# Minibinder changes against a viral helicase domain

The target was the C-terminal helicase domain of replication protein 1a from Cowpea chlorotic mottle virus.

Target sequence: TETWRCPQDVISAVQTLKRGGNRTSKYLGWKSHSKVSRSISHKEIASPLQVTLSREKFYLTMTQADKAALVSRAKDFPELDKAWIEKHIKTVHEAQGVSVDHAVLVRLKSTKCDLFKTEEYCLVALTRHKITFEYLYVGMLSGDLIFRSIS

Starting binder sequence: SSEEIRDLLEYMAEYIRNGEIKSALSLAEVAFDEISSSLSGSEAEEIKRLLEEAEKLISEGSDEAKKRATRILERILQMLLKKFEELQ

All structures and outcomes here were predicted by computation, and none was measured in an assay.

## The loop and helix 2 near target Asp76

The first mutant put tyrosine in place of both Lys22 and Ser23 in binder helix 2. Lys22 had grazed target Lys75 and Asp76, while Ser23 had hydrogen-bonded to target Asp76 and the Ser72 backbone. Note on this pair: predicted binding went down sharply. No reliable pose emerged, so contacts could not explain the loss, though two large rings may not have fitted.

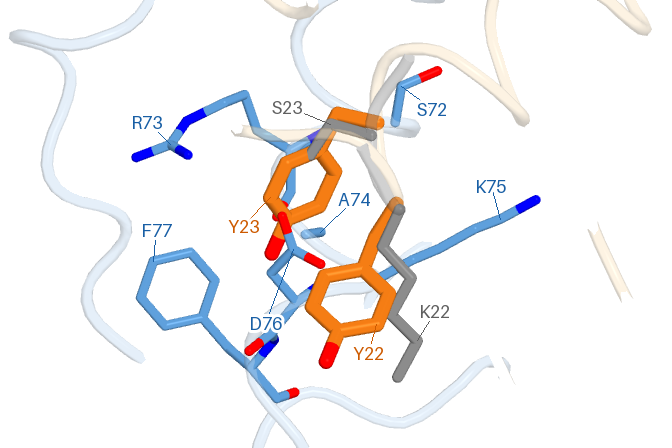
Tyrosines in place of Lys22 and Ser23, overlaid on the parent's pose by target Ser72 to Phe77, with old side chains gray, new ones orange and target residues blue. Throughout, dashed lines are the polar contacts of just the one model drawn; some don't hold up in repeat predictions, and the text doesn't count them.

Serine went in place of Glu20, a binder loop residue that had rested on target Leu49 and formed a salt bridge with target Arg73, close to the target's acidic Asp76. The predicted outcome was a gain of affinity. Serine only brushed target Leu49 and Asp76, suggesting that relief of charge repulsion outweighed the lost bridge. This mutant became the parent.

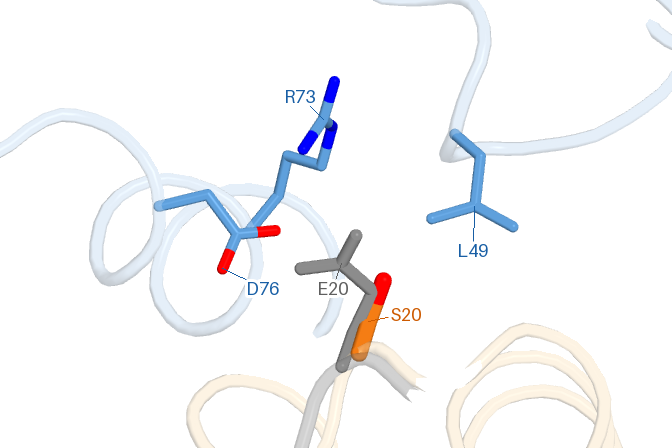
Serine in place of Glu20, with target Leu49, Arg73 and Asp76.

## Helix 1 along target Ala65 and Lys109

Tryptophan in place of Asp7 came with methionine in place of Ser20. Asp7 had formed a salt bridge with target Lys109, and Ser20 had made only glancing contacts. With both applied, modelled binding went down. Trp7 lay against target Lys109 and Ser110, and Met20 against target Leu49. Binder Glu3 also lost its bridge to that lysine, so weaker charge pairing was a plausible cause.

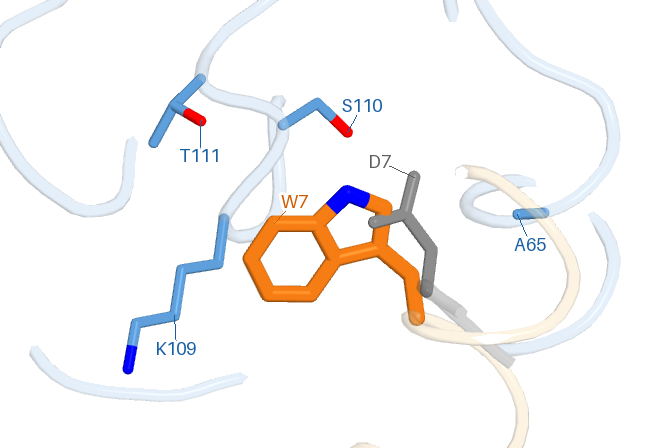
Tryptophan in place of Asp7, with target Ala65, Lys109, Ser110 and Thr111.

Next came glutamate in place of Asp7, the partner of target Lys109, and phenylalanine in place of Leu8, which had sat on target Ala65. Per the model, binding moved far downward from the parent. Both contacts survived, but Glu7 approached the target's acidic Asp66, and binder Leu27 left target Ala68. Repulsion, the bulkier ring or both may have unsettled the helices.

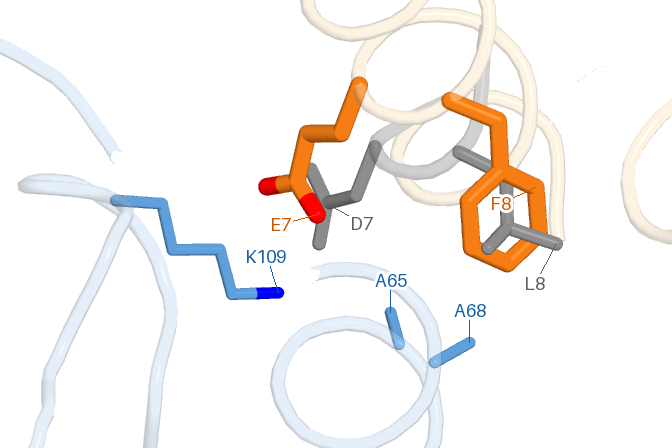
Glutamate in place of Asp7 and phenylalanine in place of Leu8, with target Ala65, Ala68 and Lys109.

Histidine in place of Leu8 altered the contact with target Ala65 alone. Against the parent, this mutant lost heavily on predicted affinity. His8 kept that contact and added a hydrogen bond to the alanine's backbone. Despite new contacts elsewhere, binder Tyr11 lost its hydrogen bond to target Asp66, and Leu27 again left target Ala68. A ring at position 8 seemed to shift the binder's seating.

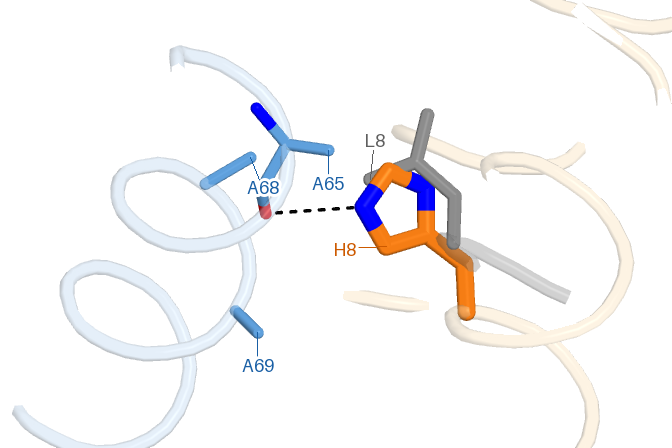
Histidine in place of Leu8, with target Ala65, Ala68 and Ala69.

Arginine went in place of Glu3, and leucine in place of Tyr11. Glu3 had paired with target Lys109, while Tyr11 had covered target Ala65, Ala69 and Leu108 and hydrogen-bonded to Asp66. Note on these changes: computed binding went down. Arg3 touched target Thr111 and Leu11 only target Lys109, whose salt bridge passed from binder Asp7 to Glu10. Losing the tyrosine's reach and hydroxyl probably contributed.

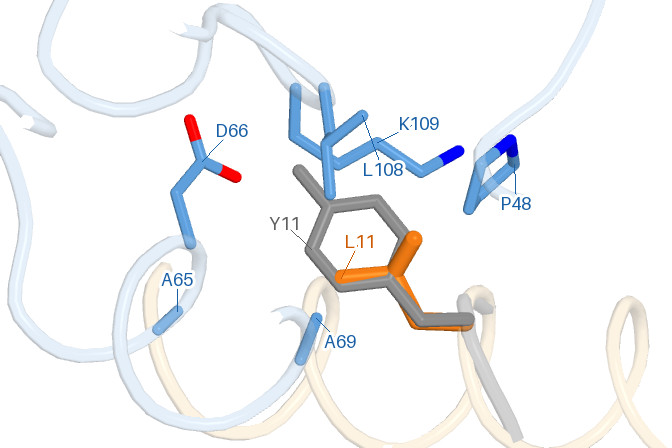
Leucine in place of Tyr11, with target Ala65, Asp66, Ala69, Leu108 and Lys109.

## Contacts around target Ser72 and Leu49

Tyrosine in place of Asn18 accompanied asparagine in place of Ser26. Asn18 had touched target Leu49, and Ser26 had met target Lys75 and hydrogen-bonded to target Ser72. The prediction was a loss of affinity. Both new residues kept these interactions, so the contacts left the result unexplained.

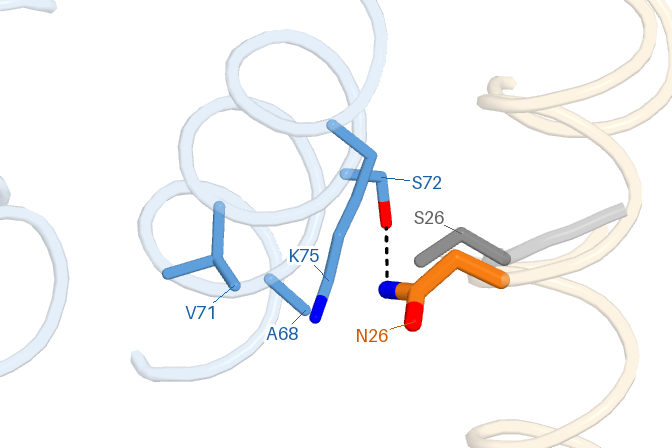
Asparagine in place of Ser26, with target Ala68, Val71, Ser72 and Lys75.

Aspartate went in place of Glu4, which had hydrogen-bonded to the target's Ala65 backbone, and glutamate in place of Leu27, which had lain on target Ala68 and Ser72. Once these were applied, expected binding went down steeply. Asp4 lost the hydrogen bond, and binder Glu3 lost its salt bridge. Glu27 gained a hydrogen bond to target Ser72 but left Ala68. Putting a charge at a nonpolar contact may have been costly.

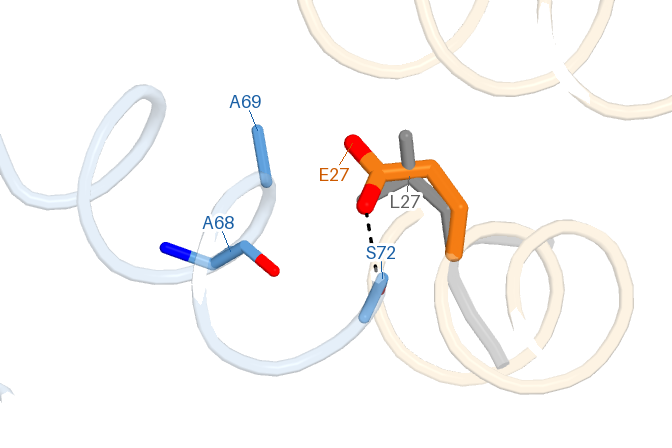
Glutamate in place of Leu27, with target Ala68, Ala69 and Ser72.

Lysine went in place of Tyr15, which had contacted target Pro48, Leu49 and Arg73 and hydrogen-bonded to the Ala69 backbone. Per the model, binding moved far downward. The mutant could not be placed with confidence. Lysine presumably could not replace the ring's broad surface, and would have brought positive charge near target Arg73.

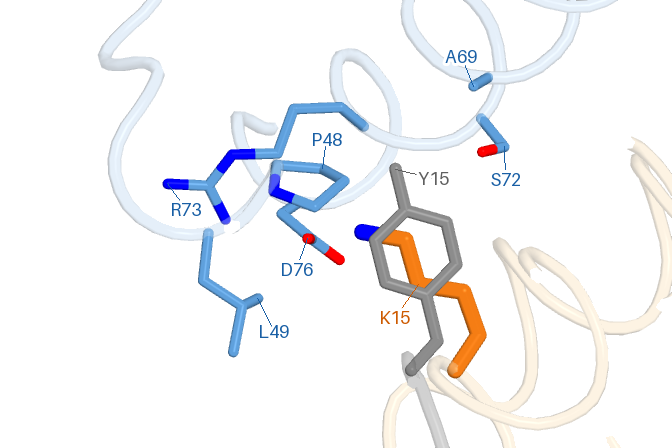
Lysine in place of Tyr15, with target Pro48, Leu49, Ala69 and Arg73.

Alanine in place of Glu3, a partner of target Lys109, came with aspartate in place of Asn18, the neighbour of target Leu49. Against the parent, the mutant tied on predicted affinity and was not kept. Ala3 made no lasting contact, while Asp18 still touched the leucine. The Glu3 salt bridge appeared dispensable.

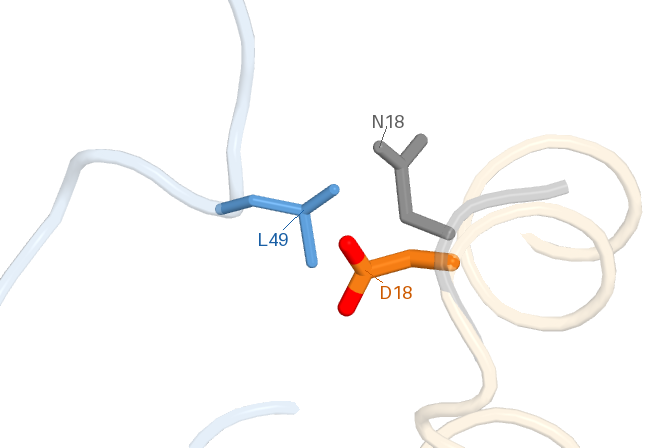
Aspartate in place of Asn18, with target Leu49.

Glutamate went in place of Asn18, and threonine in place of Ser20. Both old residues had met target Leu49, the serine only faintly. Note on this mutant: modelled binding went down. Both new side chains leaned on that leucine, while binder Tyr15 lost contact with it. They may have displaced a more useful interaction.

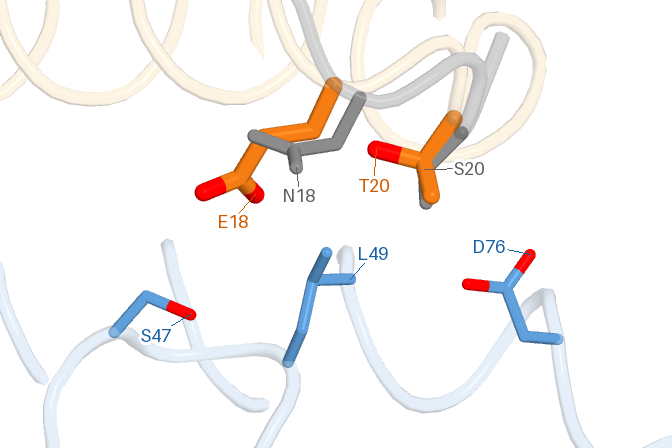
Threonine in place of Ser20 and glutamate in place of Asn18, with target Ser47, Leu49 and Asp76.

Alanine in place of Ser23 was paired with isoleucine in place of Leu27. Ser23 had hydrogen-bonded to target Ser72 and Asp76, and Leu27 had rested on target Ala68 and Ser72. The computed outcome was a gain of affinity. Ala23 settled against target Ser72 and Ile27 against Ala69. Binder Ser20 now hydrogen-bonded to target Asp76, and binder Lys22 met target Lys75. A closer nonpolar fit was the likely reason, and both changes entered the parent.

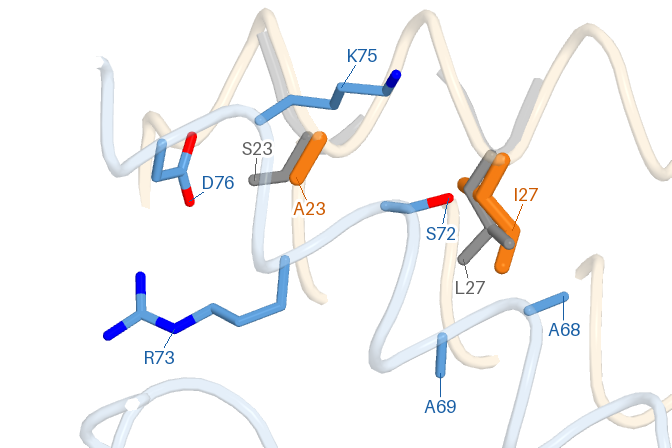
Alanine in place of Ser23 and isoleucine in place of Leu27, with target Ala68, Ala69, Ser72 and Asp76.

## The interface rim and neighbouring surfaces

Proline went in place of Ile21, which had made no steady contact from the start of binder helix 2. With this applied, predicted binding stayed flat. Pro21 also stayed clear of the target, and proline is often tolerated in a helix's first turn. The parent was retained.

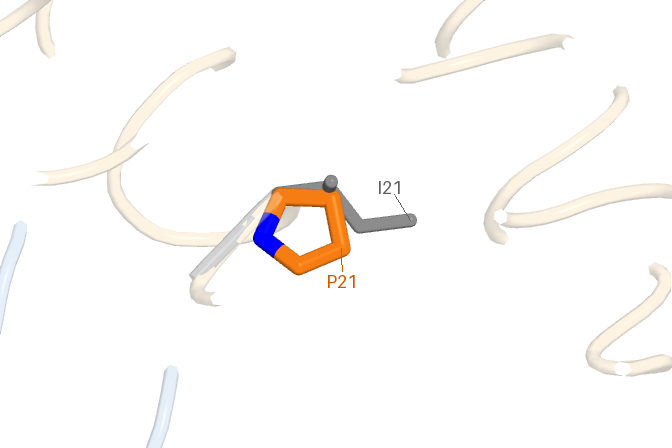
Proline in place of Ile21, with no target residue close enough to draw.

Tyrosine went in place of Glu4, by then only skimming target Thr63, Gln64 and Ala65, and glycine in place of Asn18, which had touched target Leu49. Per the model, binding moved upward. Tyr4 lay across target Gln64 and Ala65, binder Asp7 replaced Leu8 against that alanine, and Gly18 scarcely reached the target. Added aromatic surface or less crowding near the loop could have helped. Both changes were carried forward.

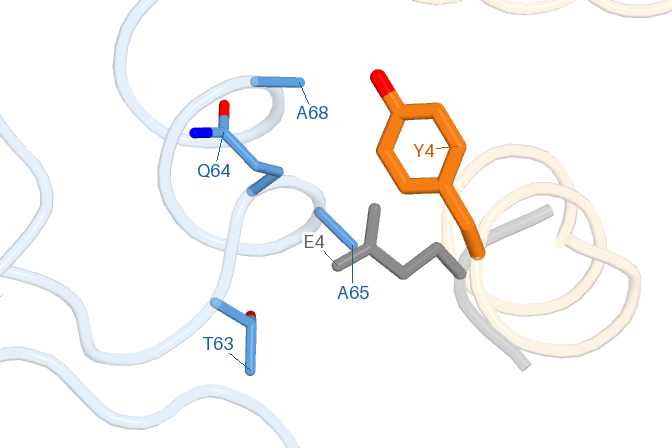
Tyrosine in place of Glu4, with target Thr63, Gln64, Ala65 and Ala68.

Lysine in place of Ala23 and methionine in place of Ile27 changed the residues resting on target Ser72 and Ala69, respectively. Against the parent, the mutant lost by a wide margin on predicted affinity. Met27 spread over target Ala68, Ala69 and Ser72. Lys23 bridged to target Asp76 but approached the positive Arg73. Binder Tyr15 lost that arginine, and Ser20 its hydrogen bond, suggesting that the longer side chains disrupted their neighbours.

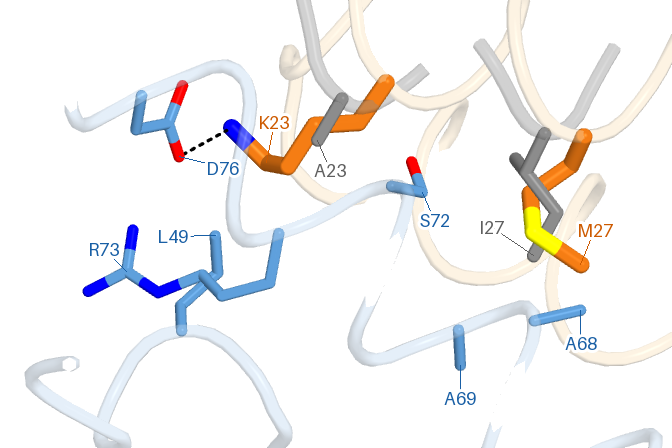
Lysine in place of Ala23 and methionine in place of Ile27, with target Ala69, Ser72, Arg73 and Asp76.

Aspartate went in place of Glu3, which had bridged to target Lys109 and touched Lys112, and valine in place of Lys22, which had met target Lys75. Note on the pair: expected binding went down sharply. There was no dependable pose to explain why. Valine's low helix propensity was one possibility, but neither change was tested alone.

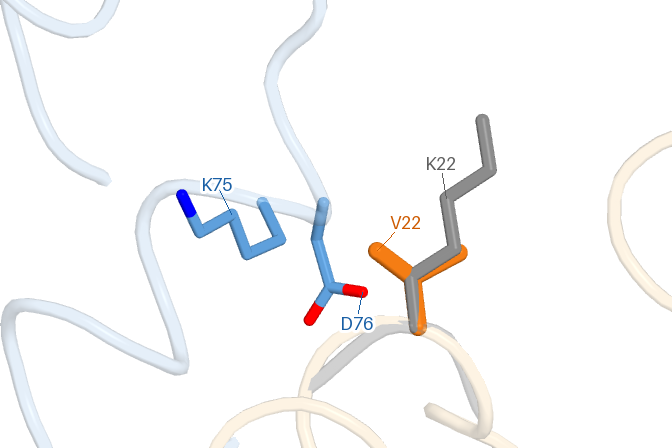
Valine in place of Lys22, overlaid on the parent's pose, with target Lys75 and Asp76.

Arginine in place of Lys56 and alanine in place of Lys66 altered sites on binder helices 3 and 4 that had no steady target contact. The prediction was no change in affinity. Neither new residue engaged the target, which probably explained the tie, and neither was kept.

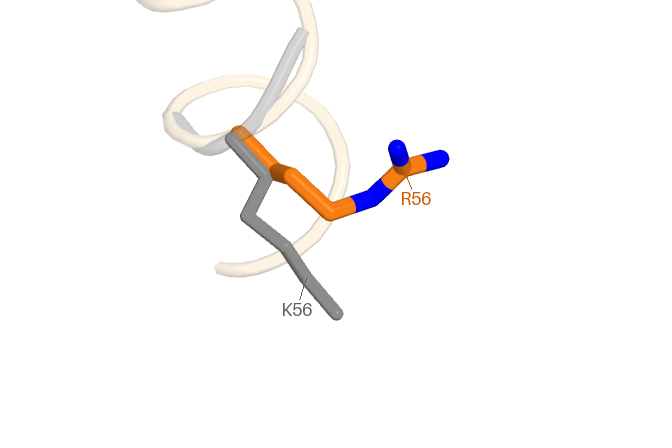
Arginine in place of Lys56, with no target residue close enough to draw.

Aspartate went in place of both Glu14, which had touched target Pro48, and Lys22, which had touched target Lys75. With these applied, modelled binding stayed flat, and the parent stood. Both contacts persisted. Asp22 sat near target Asp76, but the neighbouring target lysine may have offset the repulsion.

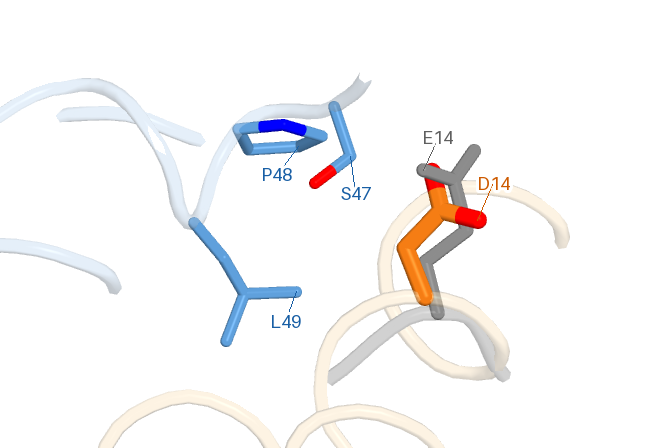
Aspartate in place of Glu14, with target Ser47, Pro48 and Leu49.

## The whole interface

The best design carried tyrosine in place of Glu4, glycine in place of Asn18, serine in place of Glu20, alanine in place of Ser23 and isoleucine in place of Leu27. Its predicted binding was far better than that of the starting binder, with a confidently modelled interface.

Final binder sequence: SSEYIRDLLEYMAEYIRGGSIKAALSIAEVAFDEISSSLSGSEAEEIKRLLEEAEKLISEGSDEAKKRATRILERILQMLLKKFEELQ

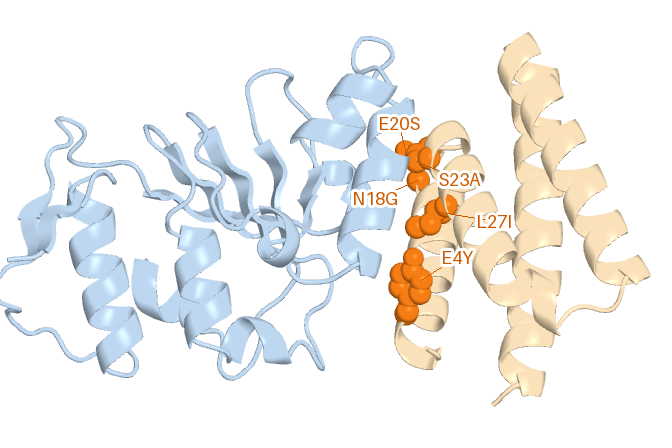
The final complex, with the target pale blue, the binder pale orange and side chains changed from the start as orange spheres.

On binder helix 1, the predictions favored tyrosine at 15, against target Pro48, Leu49 and Arg73, and leucine over a ring at 8. Paired changes also supported tyrosine at 11 by target Asp66, aspartate at 7 facing target Lys109, and tyrosine at 4 together with glycine at 18. In the loop and helix 2, they favored a small, neutral serine at 20 by target Asp76, and alanine at 23, serine at 26 and nonpolar isoleucine at 27 around target Ser72.

The predictions argued against glutamate at binder position 20 and lysine at 15. With less certainty, because the changes came in pairs, they disfavored bulk at 23, charge at 27, and tyrosine or valine at 22. Extra contacts alone did not ensure better predicted binding, particularly when they came at the expense of those made by binder Tyr11 or Tyr15.